# Reading a nanobody's interface with a DUF3240 protein

The starting design is a 118-residue nanobody, modelled against a DUF3240 domain-containing protein from a Gammaproteobacteria bacterium. It sits on a mostly helical surface, touching it with all three binding loops (CDR1, CDR2 and CDR3) and part of its framework.

Target sequence: MNDTEALVTLNVPPDLEEQIVDWLLAREDGTGFTSFPVYGHSTSHAGLSPTEQVTGRQRRQQFQIQIRADNVNAFIDNVRQSFGAAGIHYWVLPLTLGGHLAAPT

Starting nanobody: QVQLQESGGGLVQAGGSLRLSCAASGTIEKILNEGWYRQAPGKEREFVATIFSSGVTHYADSVKGRFTISRDNAKNTVYLQMNSLKPEDTAVYYCAVTELSKNNPIYWGQGTQVTVSS

Numbering runs sequentially along each chain rather than following an antibody scheme. The binder's CDR1 and CDR2 meet a patch formed by target L16, Q19 and F83, while CDR3 lies against target D22, W23, A26 and Q81. In the binder's framework, Y37 hydrogen-bonds to the backbone of target Q81, and F47 rests on target G84 and A85.

All structures here, and all verdicts on whether binding improves, weakens or holds, come from computation rather than measurement. Each candidate makes one or more changes to the parent sequence, meaning the best binder so far, and is compared with it.

## F to D at position 52

Binder F52, in CDR2, packs against target L16, Q19 and F83. What happens when aspartate replaces it?

Result: The change is expected to hurt badly, and no reliable pose emerges. A short, charged side chain probably cannot cover this largely nonpolar patch, and burying it would cost favorable contact with water.

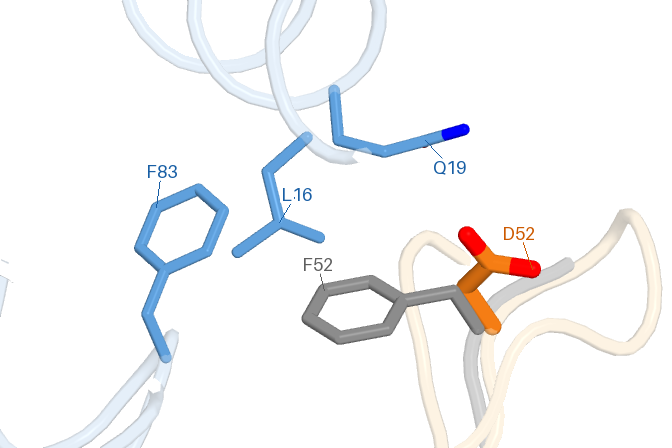
F to D at position 52, laid onto the parent's pose near target L16, Q19 and F83, with the old side chain gray, the new one orange and target residues blue. The close-ups each come from a single predicted structure, whose polar contacts are dashed; some don't hold up in repeat predictions, and the text doesn't count them.

## S to G at position 53, L to I at position 100, S to L at position 101

Binder S53, in CDR2, has no consistent target contact. In CDR3, L100 rests on target D22, W23 and A26, and S101 grazes A26. How does this candidate fare?

Result: The trio is expected to hurt greatly, leaving the binder's placement uncertain. Isoleucine's branch near the backbone might disturb the packing at 100, but no change is tested separately.

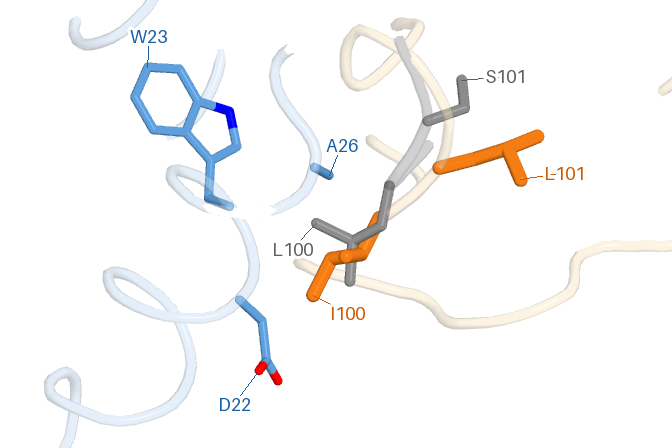
L to I at position 100 and S to L at position 101, with target D22, W23 and A26.

## L to A at position 32, N to V at position 33, N to I at position 104

In CDR1, binder L32 touches target Q19, W23 and F83, and N33 hydrogen-bonds to the target's S82 backbone. In CDR3, N104 packs on target W23 and bonds to its backbone. What do three nonpolar replacements do?

Result: They are expected to hurt severely, and the model finds no convincing arrangement. Alanine offers less packing surface, and valine and isoleucine lack hydrogen-bonding side chains; any of these could matter.

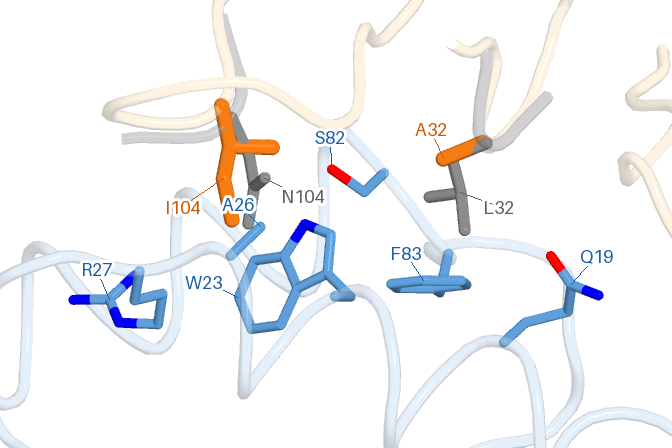
N to I at position 104 and L to A at position 32, with target Q19, W23 and F83.

## I to Q at position 106

Binder I106, in CDR3, lies against target Q81. How does glutamine compare?

Result: It is expected to hurt, with no dependable pose. Although the target partner is polar, the contact may rely on nonpolar packing against its carbon atoms.

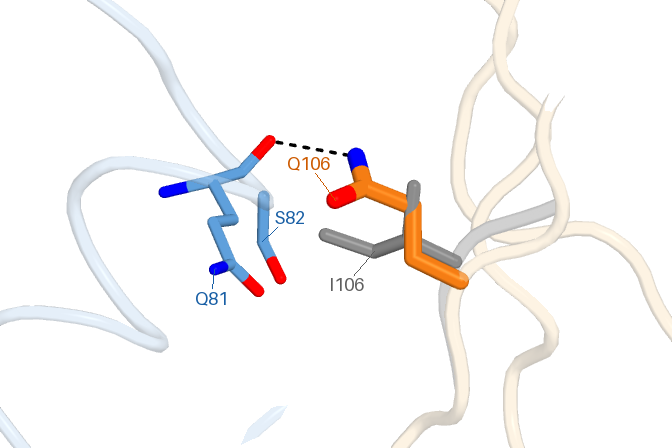
I to Q at position 106, beside target Q81 and S82.

## N to L at position 104

Binder N104 both packs against target W23 and bonds to its backbone. What follows from a similarly sized nonpolar residue?

Result: Leucine is expected to hurt, and the complex cannot be placed with confidence. Its inability to form a side-chain hydrogen bond may contribute.

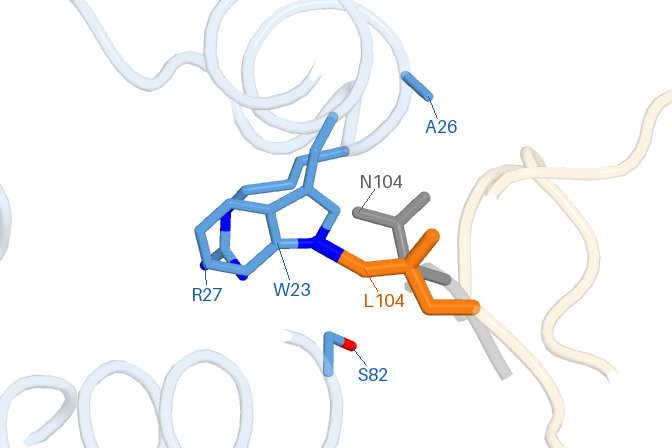
N to L at position 104, with target W23, A26 and R27.

## L to F at position 32, S to Y at position 54, I to P at position 106

Binder L32 contacts target Q19, W23 and F83; S54, in CDR2, hydrogen-bonds to target Q19; and I106 touches target Q81. What is the effect of two aromatics and a proline?

Result: This candidate is expected to hurt binding sharply and yields no trustworthy pose. The aromatics could crowd the interface, or proline could distort CDR3.

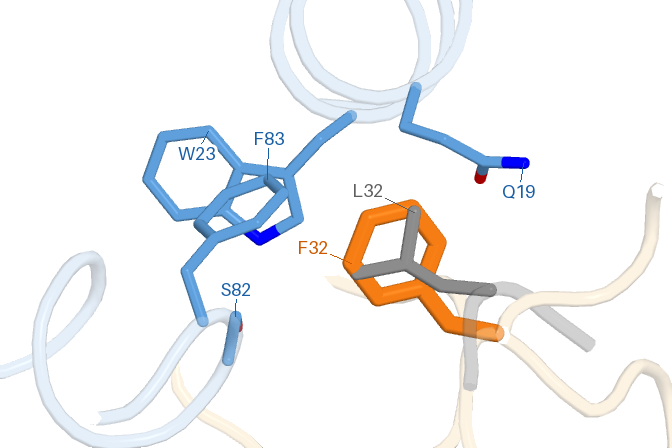
L to F at position 32, with target Q19, W23 and F83.

## F to Y at position 52, S to H at position 101, I to M at position 106

Binder F52 covers target L16, Q19 and F83, S101 brushes target A26, and I106 meets target Q81. How does this combination compare with the parent sequence?

Result: It is expected to hurt a great deal, and the binding geometry is unresolved. With three simultaneous changes, the loss cannot be assigned to any one.

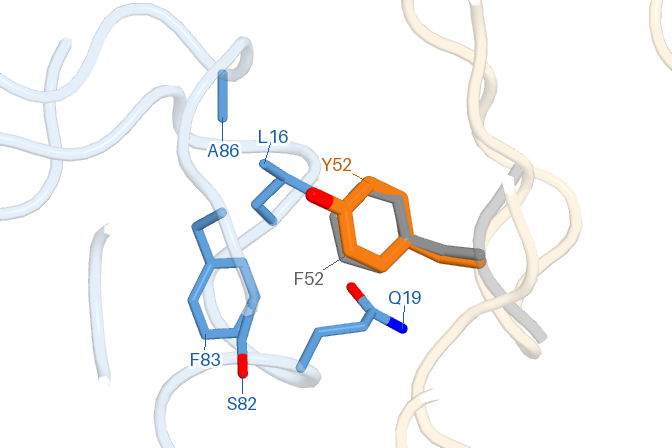
F to Y at position 52, with target L16, Q19, S82 and F83.

## H to D at position 58

Binder H58, in CDR2, rests on target L16 and A86. What does a negative charge do here?

Result: The change is expected to hurt heavily, with no firm pose. Aspartate probably covers these nonpolar residues poorly, and nearby target D15 may repel it.

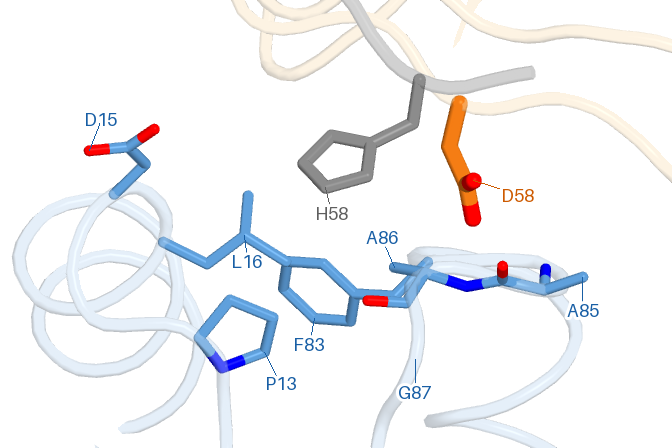
H to D at position 58, with target D15, L16, A85 and A86.

## F to L at position 52

Binder F52 presents an aromatic ring to target L16, Q19 and F83. How does leucine, also hydrophobic, perform?

Result: Leucine is expected to hurt badly, giving no credible pose. Since aspartate also fares poorly, the patch seems to need a ring's size and flat shape as well as nonpolar character.

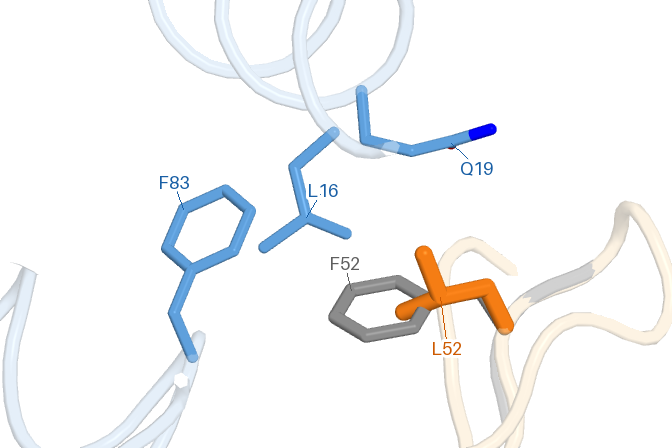
F to L at position 52, laid onto the parent's pose beside target L16, Q19 and F83.

## N to K at position 104

Binder N104 holds a short amide against target W23. What about a long, positive side chain?

Result: Lysine is expected to hurt greatly, and the binder's position is left in doubt. It can donate hydrogen bonds, so that ability alone appears insufficient. Its charge may also sit poorly near target R27.

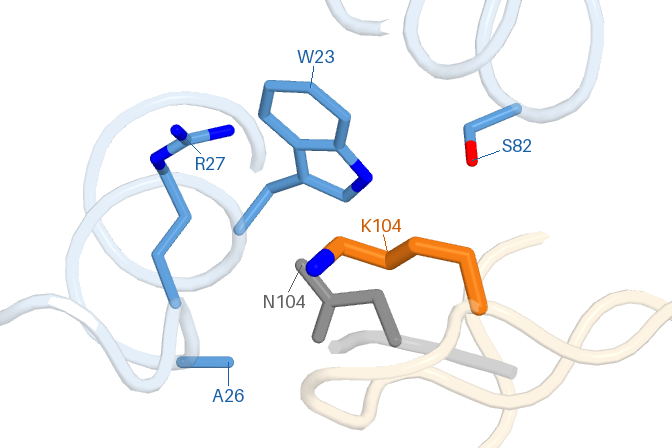
N to K at position 104, with target W23, A26 and R27.

## S to F at position 53, L to G at position 100, S to T at position 101

Binder S53 has no stable partner, L100 packs against target D22, W23 and A26, and S101 only skims A26. What comes of shifting bulk from CDR3 to CDR2?

Result: The set is expected to hurt severely, and no clear pose is found. Glycine removes the side chain at 100, a plausible cause, though the other changes may share responsibility.

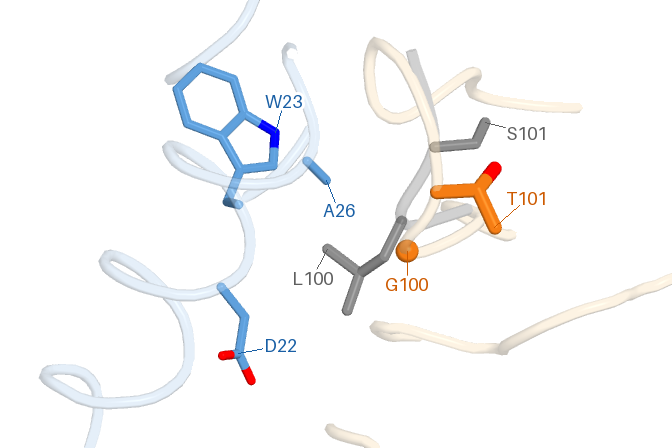
L to G at position 100 and S to T at position 101, laid onto the parent's pose near target D22, W23 and A26.

## N to D at position 33

Binder N33 hydrogen-bonds to the backbone of target S82. How does its acidic counterpart fare?

Result: Despite its similar shape, aspartate is expected to hurt sharply, with no reliable placement. If asparagine donates its bond to a backbone oxygen, a charged carboxylate could not do the same.

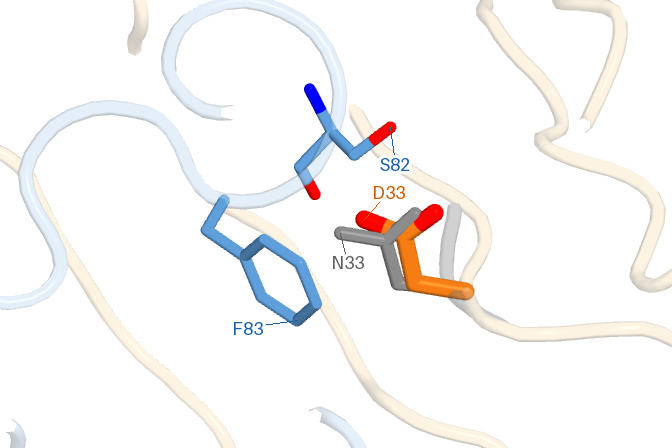
N to D at position 33, near target S82 and F83.

## I to H at position 106

Binder I106 packs against target Q81. What does a polar ring do in its place?

Result: Histidine is expected to hurt. It still touches target Q81, but binder L100 loses its packing on target W23 and A26. The change may therefore unsettle CDR3 more widely; neither polar replacement matches isoleucine.

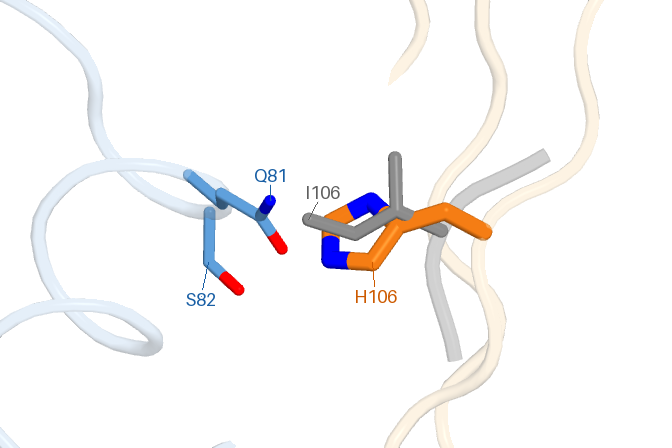
I to H at position 106, beside target Q81 and S82.

## N to W at position 104

Binder N104 combines packing and a backbone hydrogen bond at target W23. What happens with the much larger tryptophan?

Result: On this parent sequence, it is expected to hurt badly, and the model settles on no dependable pose. The surrounding loop, as it stands, may not accommodate the ring.

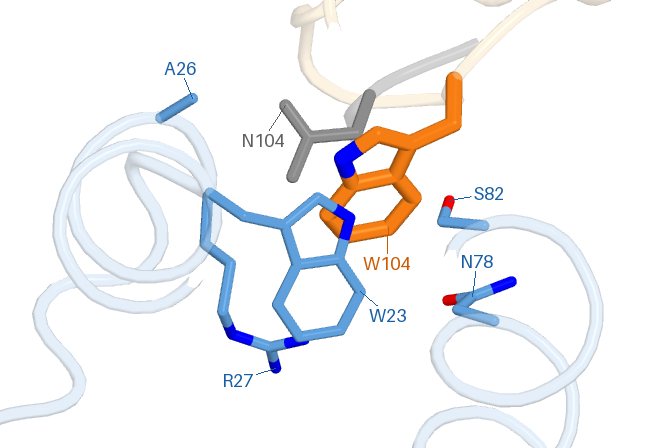
N to W at position 104, with target W23, A26, R27 and N78.

## S to Y at position 53

Binder S53 makes no lasting contact with the target. What does tyrosine do at this CDR2 position?

Result: The change is expected to help, and this candidate becomes the parent sequence. Y53 packs against target E18 and Q19 and hydrogen-bonds to D22 and the E18 backbone, while binder L100 loses contact with target A26. Tyrosine probably supplies both the reach and the polar tip to engage this helix. Glycine and phenylalanine appeared only alongside other changes, so they offer no clean comparison.

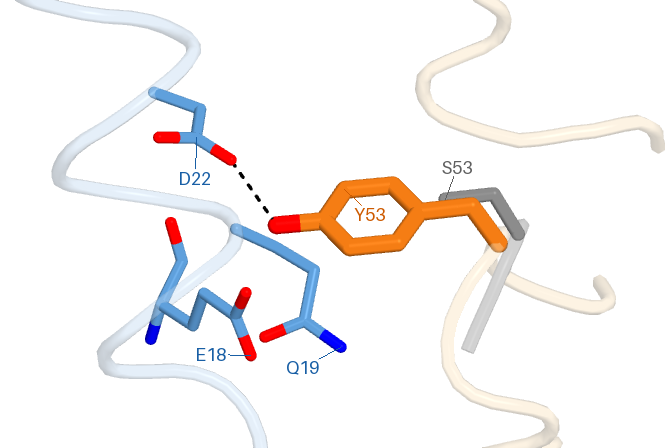
S to Y at position 53, with target E18, Q19 and D22.

## F to Y at position 52, K to R at position 102, N to W at position 104

In the parent sequence, now carrying Y53, F52 covers target L16, Q19 and F83. In CDR3, K102 touches target E28, and N104 packs on and bonds to target W23. How do these changes fare together?

Result: The combination is expected to help, and all three are carried forward. Y52 keeps the ring's contacts and adds a hydrogen bond to the target's S82 backbone. R102 still touches target E28. W104 retains both interactions with target W23 and spreads onto A26, R27 and N78.

Elsewhere, binder V56 reaches target L16, binder H58 reaches target A85, and binder N103 bonds to target E28. Binder L32 leaves target W23, and binder N33 and Y37 lose their backbone bonds to target S82 and Q81.

No single change earns the credit. Tryptophan alone was unfavorable on the starting design, so its fit likely depends on Y53, its companion changes, or both.

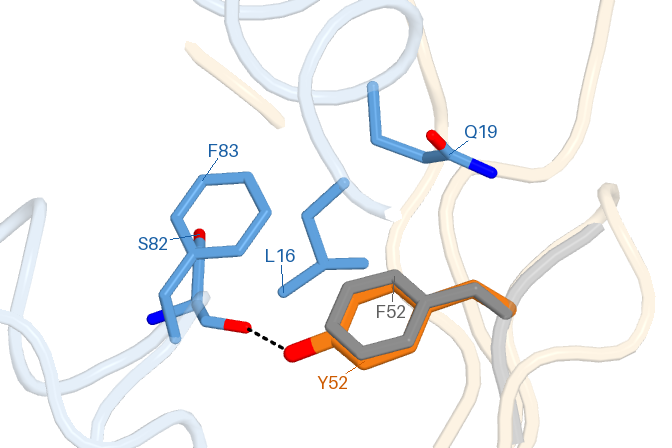
F to Y at position 52, with target L16, Q19, S82 and F83.

## H to Y at position 58

Binder H58 now lies on target L16, A85 and A86. How does a larger ring compare?

Result: Tyrosine is expected to help and joins the parent sequence. It touches the same residues, while binder L100 picks up packing on target W23. A broader, uncharged ring probably covers this nonpolar surface better, consistent with aspartate's poor showing.

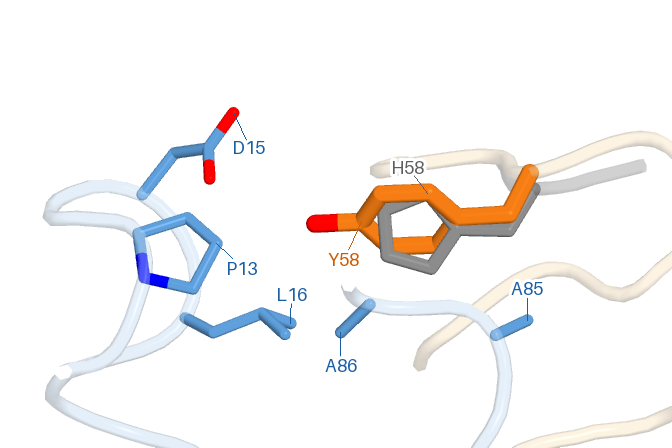
H to Y at position 58, with target L16, A85 and A86.

## L to I at position 32

Binder L32 now contacts target Q19 and F83. What is the effect of its isomer?

Result: Isoleucine is expected to hurt greatly, so leucine stays. I32 keeps target F83 but trades Q19 for W23. Binder Y53 gains a bond from its own backbone to target Q19 yet loses the one to the E18 backbone, and binder L100 leaves target W23. The different branching seems to disturb packing across the loops.

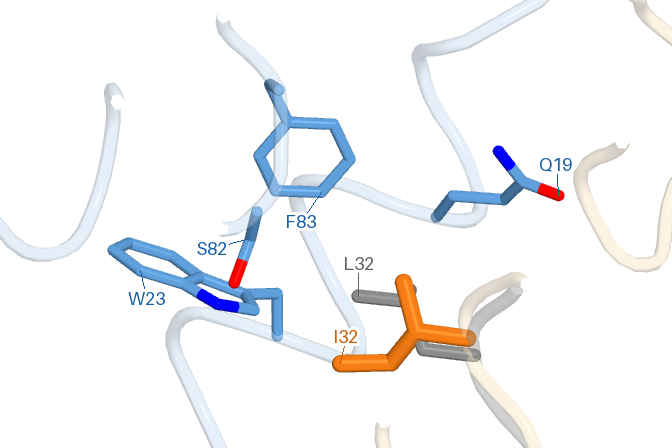
L to I at position 32, with target Q19, W23 and F83.

## K to R at position 30

Binder K30, in CDR1, forms a salt bridge with target D22 in the current parent sequence. What does arginine do?

Result: Binding is expected to stay about the same, and lysine is retained. R30 makes the same salt bridge, suggesting that either positive side chain serves.

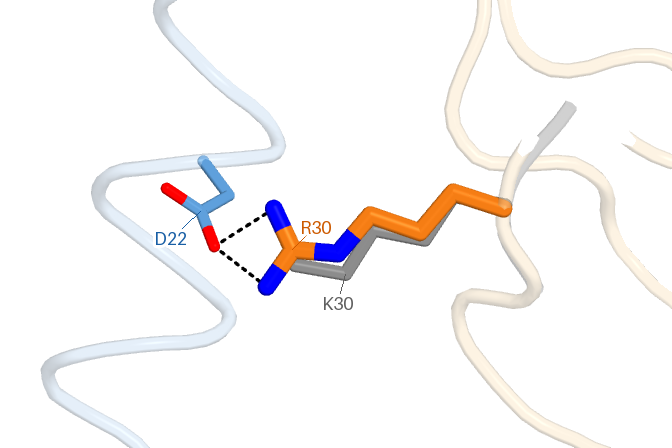
K to R at position 30, beside target D22.

## The best design

Final nanobody: QVQLQESGGGLVQAGGSLRLSCAASGTIEKILNEGWYRQAPGKEREFVATIYYSGVTYYADSVKGRFTISRDNAKNTVYLQMNSLKPEDTAVYYCAVTELSRNWPIYWGQGTQVTVSS

This design carries F to Y at position 52, S to Y at position 53, H to Y at position 58, K to R at position 102 and N to W at position 104. It is predicted to bind far better than the starting design, although its modelled interface is only moderately confident.

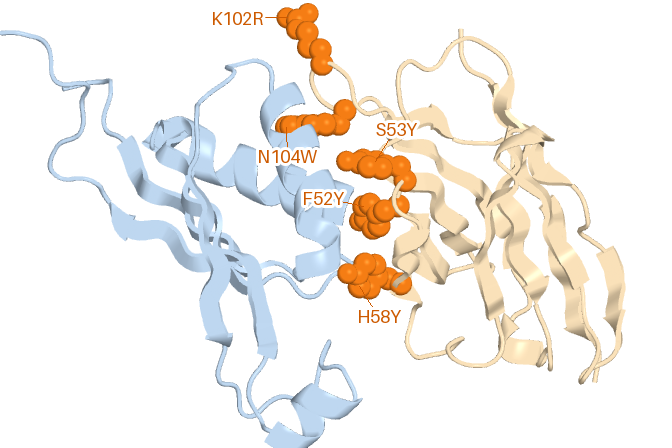
The final complex, with the target pale blue, the binder pale orange and side chains that differ from the start as orange spheres.

## What this target wants from a binder

The predictions favor aromatic side chains in CDR2. Binder position 52 suits a ring over target L16, Q19 and F83. Tyrosine at 53 combines packing with hydrogen bonds around target E18, Q19 and D22, and tyrosine at 58 covers target L16, A85 and A86.

Around this core, they favor keeping binder L32 against target Q19 and F83, L100 against target D22 and W23, and I106 against target Q81. Lysine or arginine at binder position 30 complements target D22. In the final model, binder R102 forms a salt bridge with target E28, and binder N103 hydrogen-bonds to it. Tryptophan at 104 fits against target W23, R27 and N78, but is favored only in the company of Y52, Y53 and R102.

The predictions disfavor aspartate at binder positions 33, 52 and 58, leucine at 52, isoleucine at 32, and glutamine or histidine at 106. At 104, every lone replacement on the starting design is unfavorable, so changes there are best judged together with the rest of the interface.